User: How can a small binder cover a surface that mixes hydrophobic patches with polar and positively charged side chains? My target is a LysM peptidoglycan-binding domain-containing protein from Actinomycetota, possibly just one domain of it, and I have a 64-residue minibinder.

Target: MSLLRKPLATLVVAGALVFSGPAPAGAKAATGCAKTYTAVPNDSWNRIATKVKVKMSLLLQVNKATASTLLLIGDVICLPKSAVTKAPATSGLKLKAPAKRYSVKQSTAIIREIWPDKLENRAIALATRESHMNAAAWNSCCVGLFQINWQSHKSWLVGIGITSAQQLLDARVNAKAGYAIYKRSNGWGAWN

Starting binder: DDYEKQAEKAAKELKKKYPQFDEAEYVVVQDDDDPDTYYAYVFLKLTDENGARSITIIKLELKN

Modelled complex:
């Protein structure tokens, strides 16, 4: 019998926050911010950093935060001066809430069914980072479990039967599209 | 199975420790590079007074 002296797993926070009481200044922008950003649904430190093209470590540093600092919808955070904010898109996605919702367990099972066994664990980790495993997540560019950029991929997705961004809110459709992107990109580069 | 029980226990304990969250879910994932290492991702879900949802994810290394 292997002796488990420390049954609790080592805590590793991935794009999430541990709440330990009222968040200090990290939940509100400190004075003197060069740029600010207001958190929206499905944001994380990593997703915000990706959106504004900065390293997550720098984003955390300017907010006096760690990867475990709680980030809630409506929180105003500091962006570094180097942050790239895109001009408002006149063609931003406007989607309806999907009729079918998926639990984390259901979405995970769909990814394991559709993606090859050797890739599925990394695909699950990716979807966790991208959407928090929320098939209904979307923003102005990006849709569903794998946060598929509709404008970047629509020209060829129509050829495999995905003719609208709305379809990508279906977990099965999104997982199939995600794997197709992986194959088309010869790897994970579309999500770097 | 033992990893699943650890992950379920951790999710329950985290939900109790942070009672502001409405729901806790989990998945068990093998490490991409080390086949002997498994993680739990625990999803703690909070709905605020305006109906907006936020999710906190805690990644835990599981012990054999």
């Amino acid at each position: 019998m292997s002796l488990l002296r420390k049954p609790l797993a080592t805590l590793v926070v991935a794009g999430a926050l541990v709440f330990s009481g009222p968040a200090p200044a990290g939940a509100k922008a400190a004075t003197g911010c060069a740029k600010t950003y207001t958190a929206v649904p499905n944001d994380s430190w990593n997703r915000i950093a990706t959106k504004v093209k900065v390293k997550m470590s720098l984003l955390l540093q300017v907010n006096k935060a760690t990867a475990s600092t709680l980030l809630l919808i409506g929180d105003v955070i500091c962006l570094p001066k180097s942050a790239v904010t895109k001009a408002p898109a006149t063609s931003g996605l406007k989607l309806k809430a999907p009729a079918k919702r998926y639990s984390v367990k259901q979405s995970t099972a769909i990814i394991r069914e559709i993606w090859p066994d050797k890739l599925e664990n990394r695909a699950i980790a990716l979807a966790t980072r991208e959407s928090h495993m929320n098939a209904a997540a979307w923003n102005s560019c990006c849709v569903g479990l794998f946060q598929i950029n509709w404008q970047s991929h629509k020209s060829w997705l129509v050829g495999i039967g995905i003719t609208s961004a709305q379809q990508l809110l279906d977990a099965r459709v999104n997982a199939k599209a995600g794997y197709a992107i992986y194959k088309r990109s010869n790897g994970w580069g579309a999500w770097n | 199975d033992d990893y699943e029980k650890q992950a379920e226990k951790a999710a329950k304990e985290l939900k109790k420790k942070y009672p502001q969250f409405d729901e806790a879910e989990y998945v068990v994932v093998q490490d991409d590079d080390d086949p002997d290492t498994y993680y739990a991702y625990v999803f703690l879900k909070l709905t605020d007074e305006n109906g907006a949802r936020s999710i906190t994810i805690i990644k835990l290394e599981l012990k054999n």

Reply: It has to bury nonpolar surface while leaving polar groups a partner or access to water. All the structures and changes in binding here come from computation, not measurement.

The binder starts with three strands against the target's helices and loops. On the first, E25, V27 and V29 meet target V104, T108 and I124 respectively, and nearby loop residue D32 pairs with target R122. The second lays F41's precursor, Y41, against target A125 and F43 against target V104, T128, H132 and M133. On the third, I55 and I57 touch target H132.

User: Does E61->S + N64->L in the binder leave binding intact?

Reply: Yes, predicted binding is essentially untouched. Binder E61 has a backbone hydrogen bond with target T10 that serine does not keep, and position 64 has no lasting contact either way. The binder shifts and its F21 meets target L72, which may offset the loss. The start remains the running best.

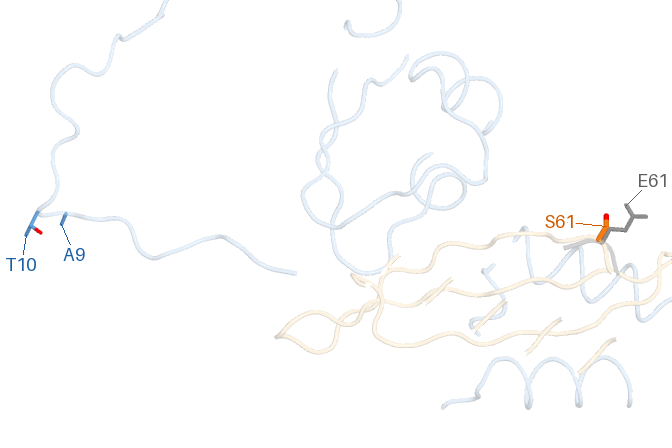
E61->S near target A9 and T10, with the old side chain gray, the new one orange and target residues blue. These views use one predicted model apiece and draw its polar contacts as dashes; the text counts only contacts that most of the models share.

User: True or false: V27->L + K59->W strengthens binding.

Reply: False; predicted binding is essentially unchanged, so neither is kept. The longer leucine reaches target V104 as well as T108, and tryptophan rests on target P7 and A9. As the pose moves, binder I55 gains a backbone hydrogen bond to target H132, but binder V28 and V29 lose their contacts. The gains and losses plausibly cancel.

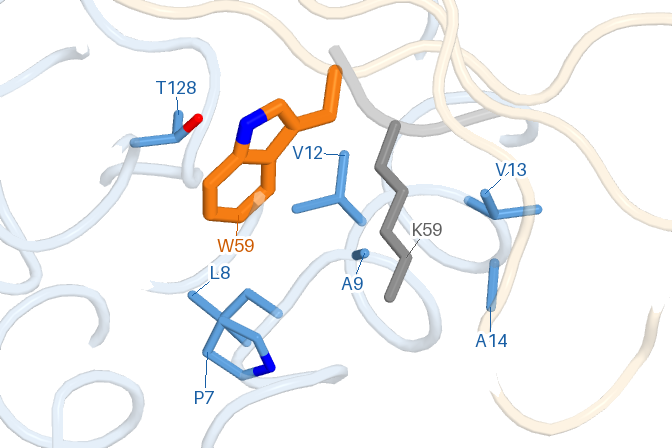
K59->W with target residues including P7, L8 and A9.

User: How should V29->F + E61->I rank against the running best?

Reply: Below it, in predicted binding. Binder V29 sits against target N121 and I124, while E61 bonds to the backbone of target T10. The variant cannot be placed reliably, so its contacts are unknown. Since serine at 61 is tolerated, crowding by the phenyl ring at 29 is a reasonable suspicion.

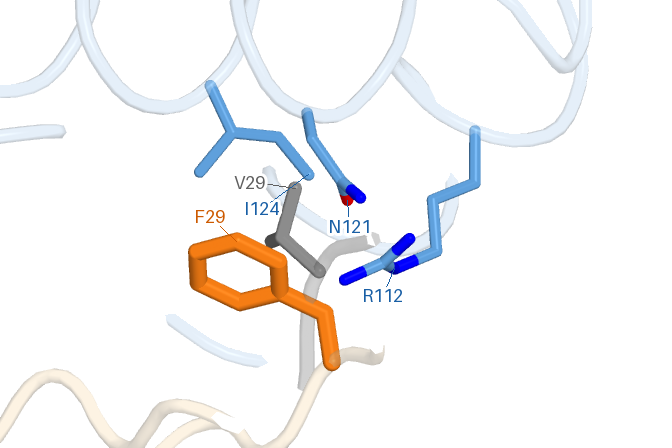
V29->F beside target R112, N121 and I124.

User: What is the net effect of A52->D + L60->K?

Reply: No net effect is predicted, though the variant's pose is uncertain. Beforehand, binder A52 grazes target I73 and binder L60 leans on target L11. Adding charges at little apparent cost suggests that these nonpolar contacts are peripheral. Neither substitution is kept.

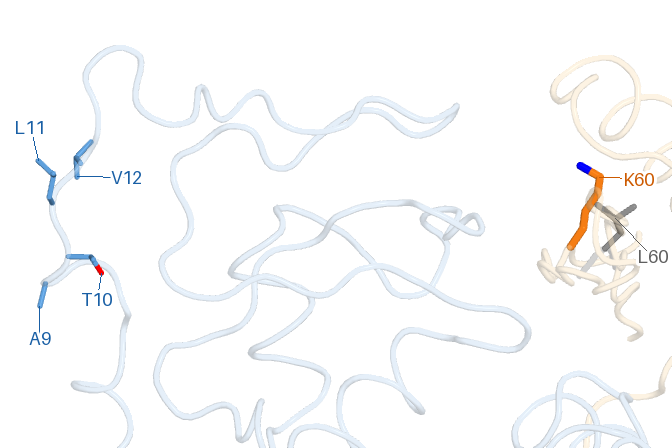
L60->K near target A9, T10, L11 and V12.

User: In short, what is the expected effect of T56->V + I57->V?

Reply: It is expected to enhance binding, and both carry forward in the new running best. Binder V57 still touches target T128 and H132 with one carbon fewer, while position 56 loses a hydroxyl and its faint contacts. The pose shifts, giving binder I55 a backbone hydrogen bond to target H132. The strand may seat better, but neither substitution can be credited alone.

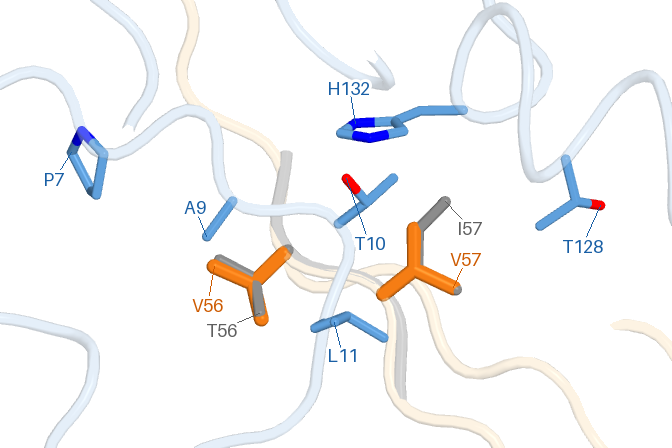
T56->V + I57->V, with the old binder laid onto the new pose, near target T10, L11, T128 and H132.

User: Is binding enhanced by V27->L + E49->K?

Reply: No, it is essentially unaltered in the prediction, and the running best stays. Leucine again adds target V104, but binder V28 loses its backbone bond to target R112, and binder Y41 leaves target A125. Position 49 has no stable contact with either charge. Extra bulk at 27 seems to trade one contact for others.

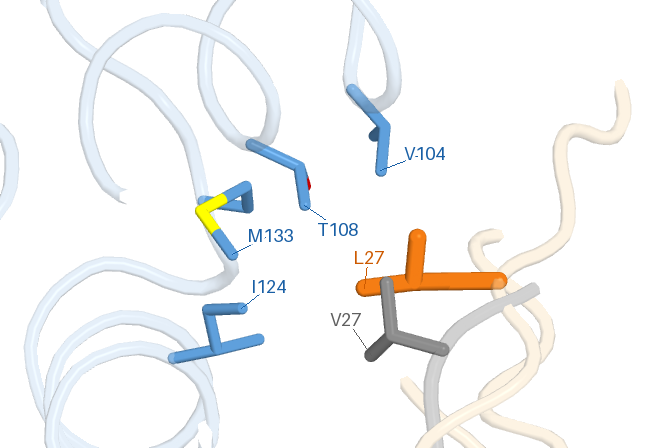
V27->L among target V104, T108, I124 and M133.

User: Does F43->S + V57->L leave binding intact?

Reply: No, it severely impairs predicted binding, and no dependable pose emerges. Binder F43 spans target V104, T128, H132 and M133, a surface that small, polar serine is unlikely to cover. Leucine may also fit target T128 and H132 less well than the beta-branched valine or isoleucine.

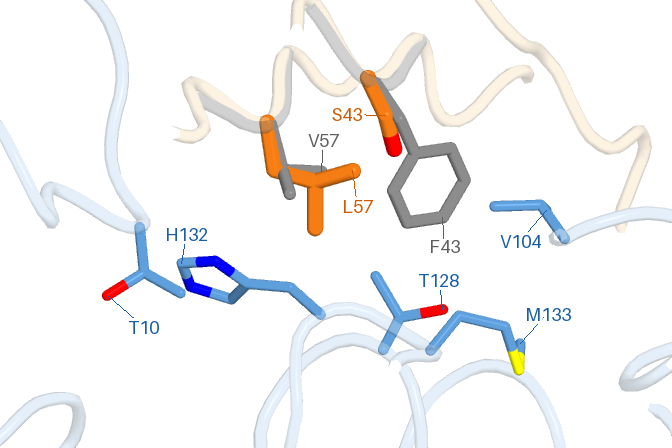
F43->S + V57->L laid onto the earlier pose, with target V104, T128, H132 and M133.

User: True or false: E25->V + K45->M strengthens binding.

Reply: False; predicted binding gets much weaker. Binder E25 lies against target V104 and hydrogen-bonds to its backbone, whereas binder K45 only brushes that residue. The variant has no trustworthy pose, but valine's side chain cannot accept a hydrogen bond, making the lost carboxylate a likely cause.

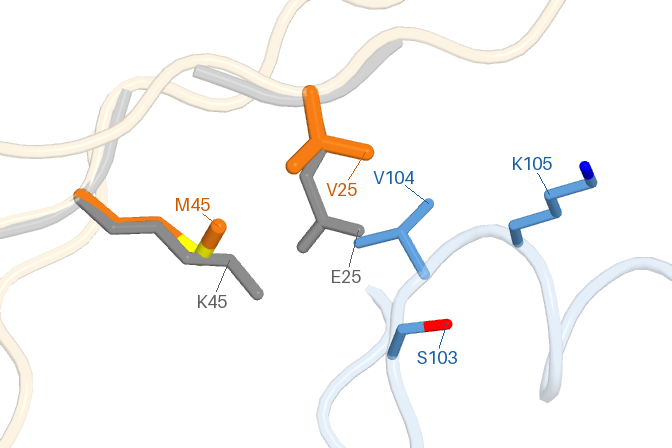
E25->V + K45->M laid onto the earlier pose, with target S103, V104 and K105.

User: Where does V28->I + A52->N rank against the running best?

Reply: Below it, by prediction. Binder residue 28 keeps its bond to target R112, which uses the binder's backbone, and the new asparagine only skims target I73. The pose moves, but the contacts do not explain the loss.

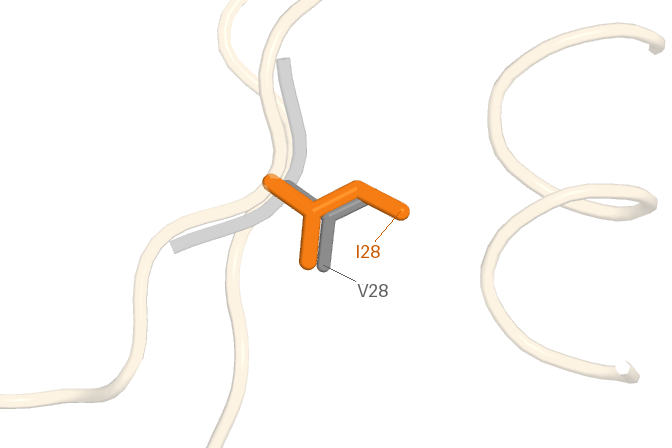
V28->I, with the old binder laid onto the new pose and no target residue close enough to draw.

User: What is the net effect of D48->N + V56->Y?

Reply: The prediction shows none, so neither is kept. Both binder positions lack stable contacts beforehand. In the shifted pose, asparagine just reaches target I73 and tyrosine just reaches target L17, probably burying too little surface to matter.

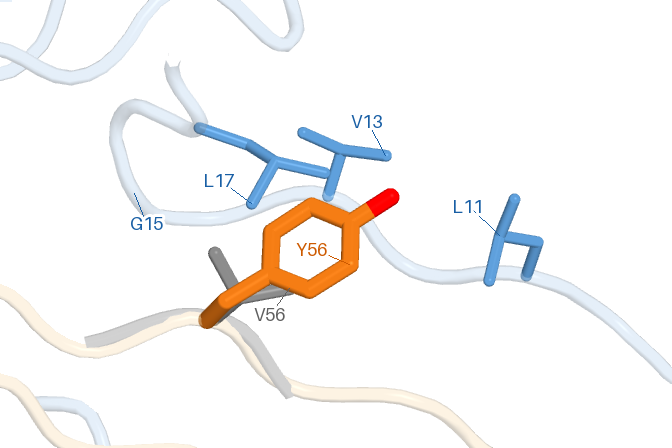
V56->Y, with the old binder laid onto the new pose, near target L11, V13, G15 and L17.

User: Briefly, what should I expect from Y41->F + L46->I?

Reply: Binding is expected to improve, and this design becomes the running best. The ring at binder position 41 still lies on target A125 and T128, and position 46 has no steady contact before or after. Removing the hydroxyl may lower the cost of shedding water, although an effect of isoleucine on the binder's own strand is also possible.

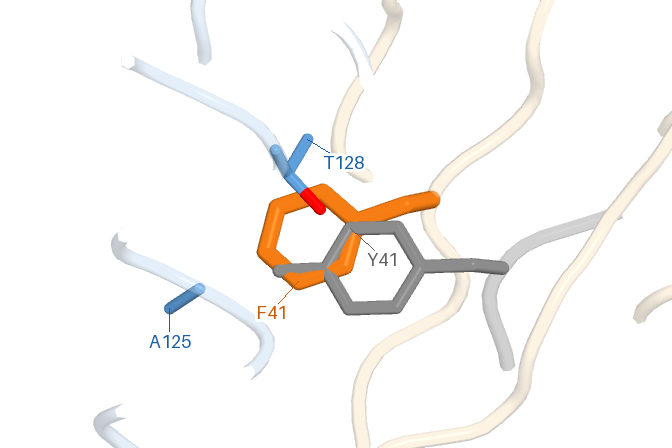
Y41->F beside target A125 and T128.

User: Is binding enhanced by Y26->Q + D32->E?

Reply: No, it is predicted to diminish. In the running best, binder Y26 touches target K105 and bonds to it through the backbone. Glutamine does neither, and binder E4 loses its salt bridge to that lysine. Glutamate at 32 still touches target R122, but without the salt bridge. Keeping a charge need not keep its geometry, though either substitution could cause the decline.

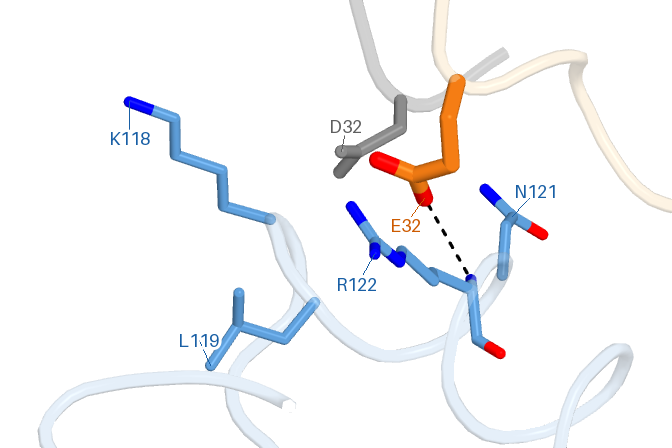
D32->E with target K118, L119, N121 and R122.

User: Does Y18->I + I55->Y leave binding intact?

Reply: No, it impairs modelled binding. Binder I55 nestles against target H132, whereas tyrosine only grazes target H132 and I73 in a shifted pose. Position 18 has no stable contact in either design, so a poorer fit at 55 is the likelier explanation.

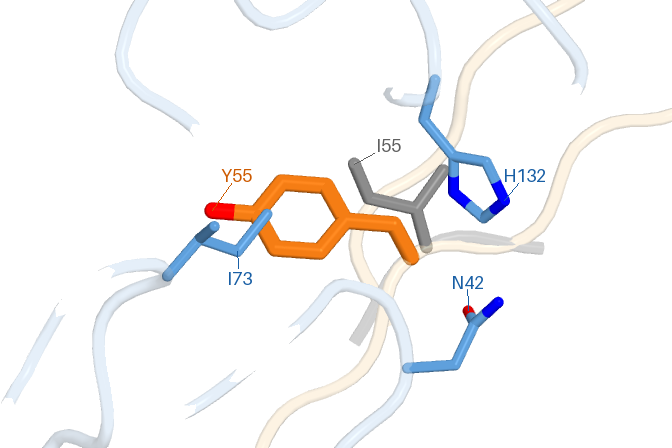
I55->Y, with the old binder laid onto the new pose, near target N42, I73 and H132.

User: True or false: V27->L + K59->E strengthens binding.

Reply: False; computed binding is far weaker. Leucine again adds target V104, and position 59, previously free, meets target M1. The shifted binder also picks up target S103 and N134, but loses its backbone bond to target R112 and its salt bridges to target K105 and R122. The earlier designs with V27->L rank level, which points toward K59->E or the combination, although the background differs too.

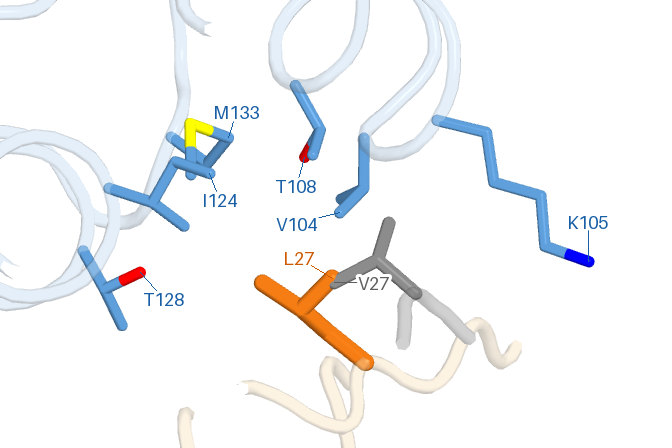
V27->L with target residues including V104, K105 and T108.

User: How does E25->I + F43->K rank against the running best?

Reply: Far below it in predicted binding, with no reliable placement. Isoleucine cannot reproduce the hydrogen bond from binder E25 to target V104, and lysine brings a charge where the ring covers target V104, T128, H132 and M133. Either could be costly, and their effects cannot be separated.

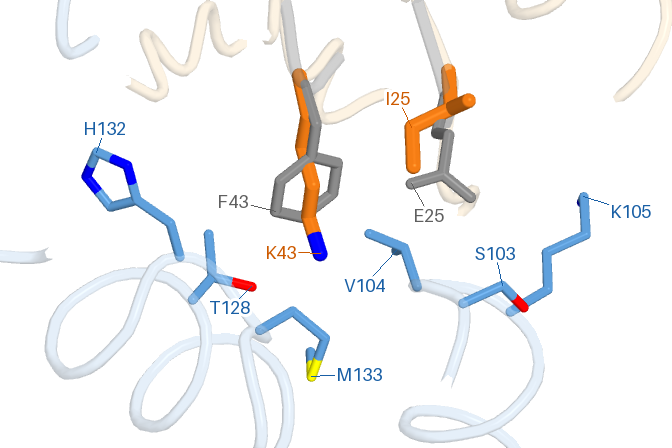
E25->I + F43->K laid onto the earlier pose, with target V104, K105, T128, H132 and M133.

User: What is the net effect of V28->A + F43->W?

Reply: A large net loss is predicted, and the new contacts are uncertain. Alanine could in principle keep the backbone bond to target R112, though it favors strands less than valine does. Tryptophan may be too large for the space binder F43 fills, suggesting that aromatic character alone is insufficient.

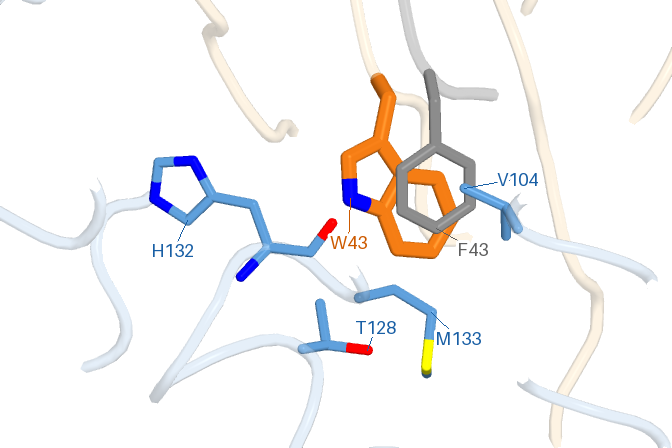
F43->W among target V104, T128, H132 and M133.

User: What is expected of V29->H + K63->Y?

Reply: It is expected to diminish binding greatly. No convincing pose results, but binder K63 has no steady contact to lose, while V29 fits against target N121 and I124. Both designs with a ring at 29 fare poorly, consistent with a spot suited to a compact side chain.

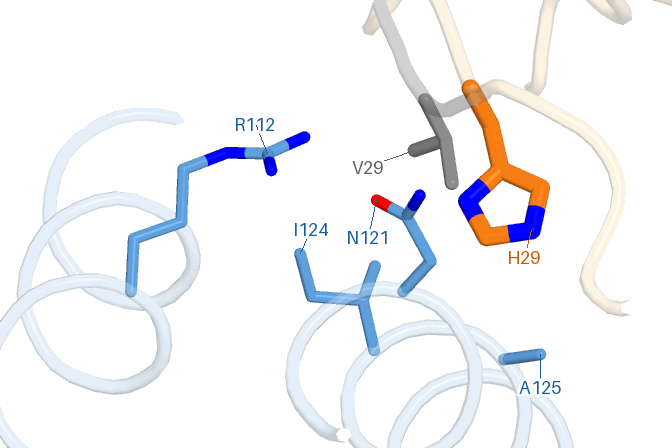
V29->H near target R112, N121, I124 and A125.

User: Is binding enhanced by K45->I + V56->Q?

Reply: Yes, predicted binding is greatly enhanced, and both are kept. Isoleucine lightly touches target V104, where lysine has no stable contact. Binder V56, which in the preceding design rests on target V13 and L70, gives way to a glutamine that skims target L71 and H132.

More happens elsewhere as the pose shifts. Binder E25 bonds to the backbone of target K105, the backbone of binder G51 bonds to target R101, and binder I55 reaches target N134, while binder E4 loses its salt bridge and Y26 its packing with target K105. This reseating may explain the gain, but neither substitution is isolated.

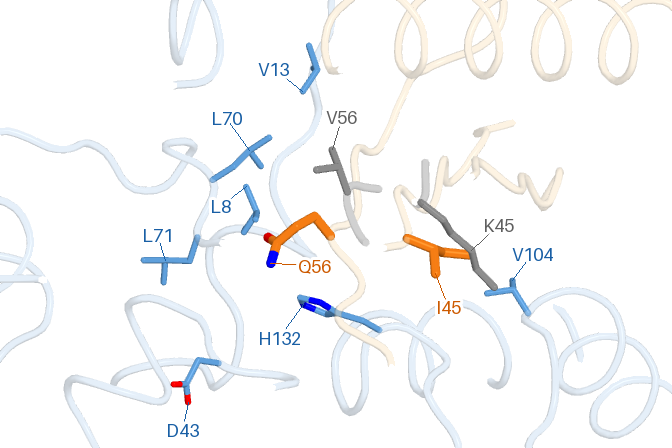
K45->I + V56->Q with target residues including V13, L70, L71, V104 and H132.

User: Which design ranks best overall?

Reply: The one carrying Y41->F + K45->I + L46->I + T56->Q + I57->V. Its predicted binding is far better than the start's, and its interface is modelled with confidence.

Final binder: DDYEKQAEKAAKELKKKYPQFDEAEYVVVQDDDDPDTYYAFVFLIITDENGARSIQVIKLELKN

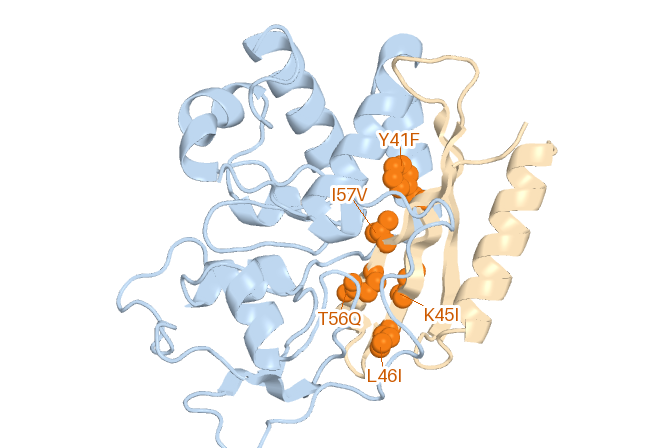
The final complex, with the target pale blue, the binder pale orange and side chains that differ from the start as orange spheres.

User: What does this target want from a binder?

Reply: The predictions favor a closely fitted nonpolar face. That means phenylalanine at binder position 43 over target V104, T128, H132 and M133, and another at 41 over target A125 and T128. Around them belong beta-branched side chains: V27 on target T108, V29 on target N121 and I124, and I55 and V57 on target H132.

They also favor well-placed polar partners, with binder E25 bonding to the backbone of target V104 and K105, and binder D32 pairing with target R122. The binder's backbone adds bonds at 28, 51, 53 and 55, to target R112, R101, N134 and H132 respectively. Binder I45 and Q56 are favored together despite their slight direct contact.

Because the substitutions come in pairs, the cautions are inferences. The predictions argue against rings at 29 or 55, nonpolar replacements at 25, a longer acid at 32, and a small, charged or oversized residue at 43. They give no reward for extra bulk at 27, where a new contact comes with the loss of established ones.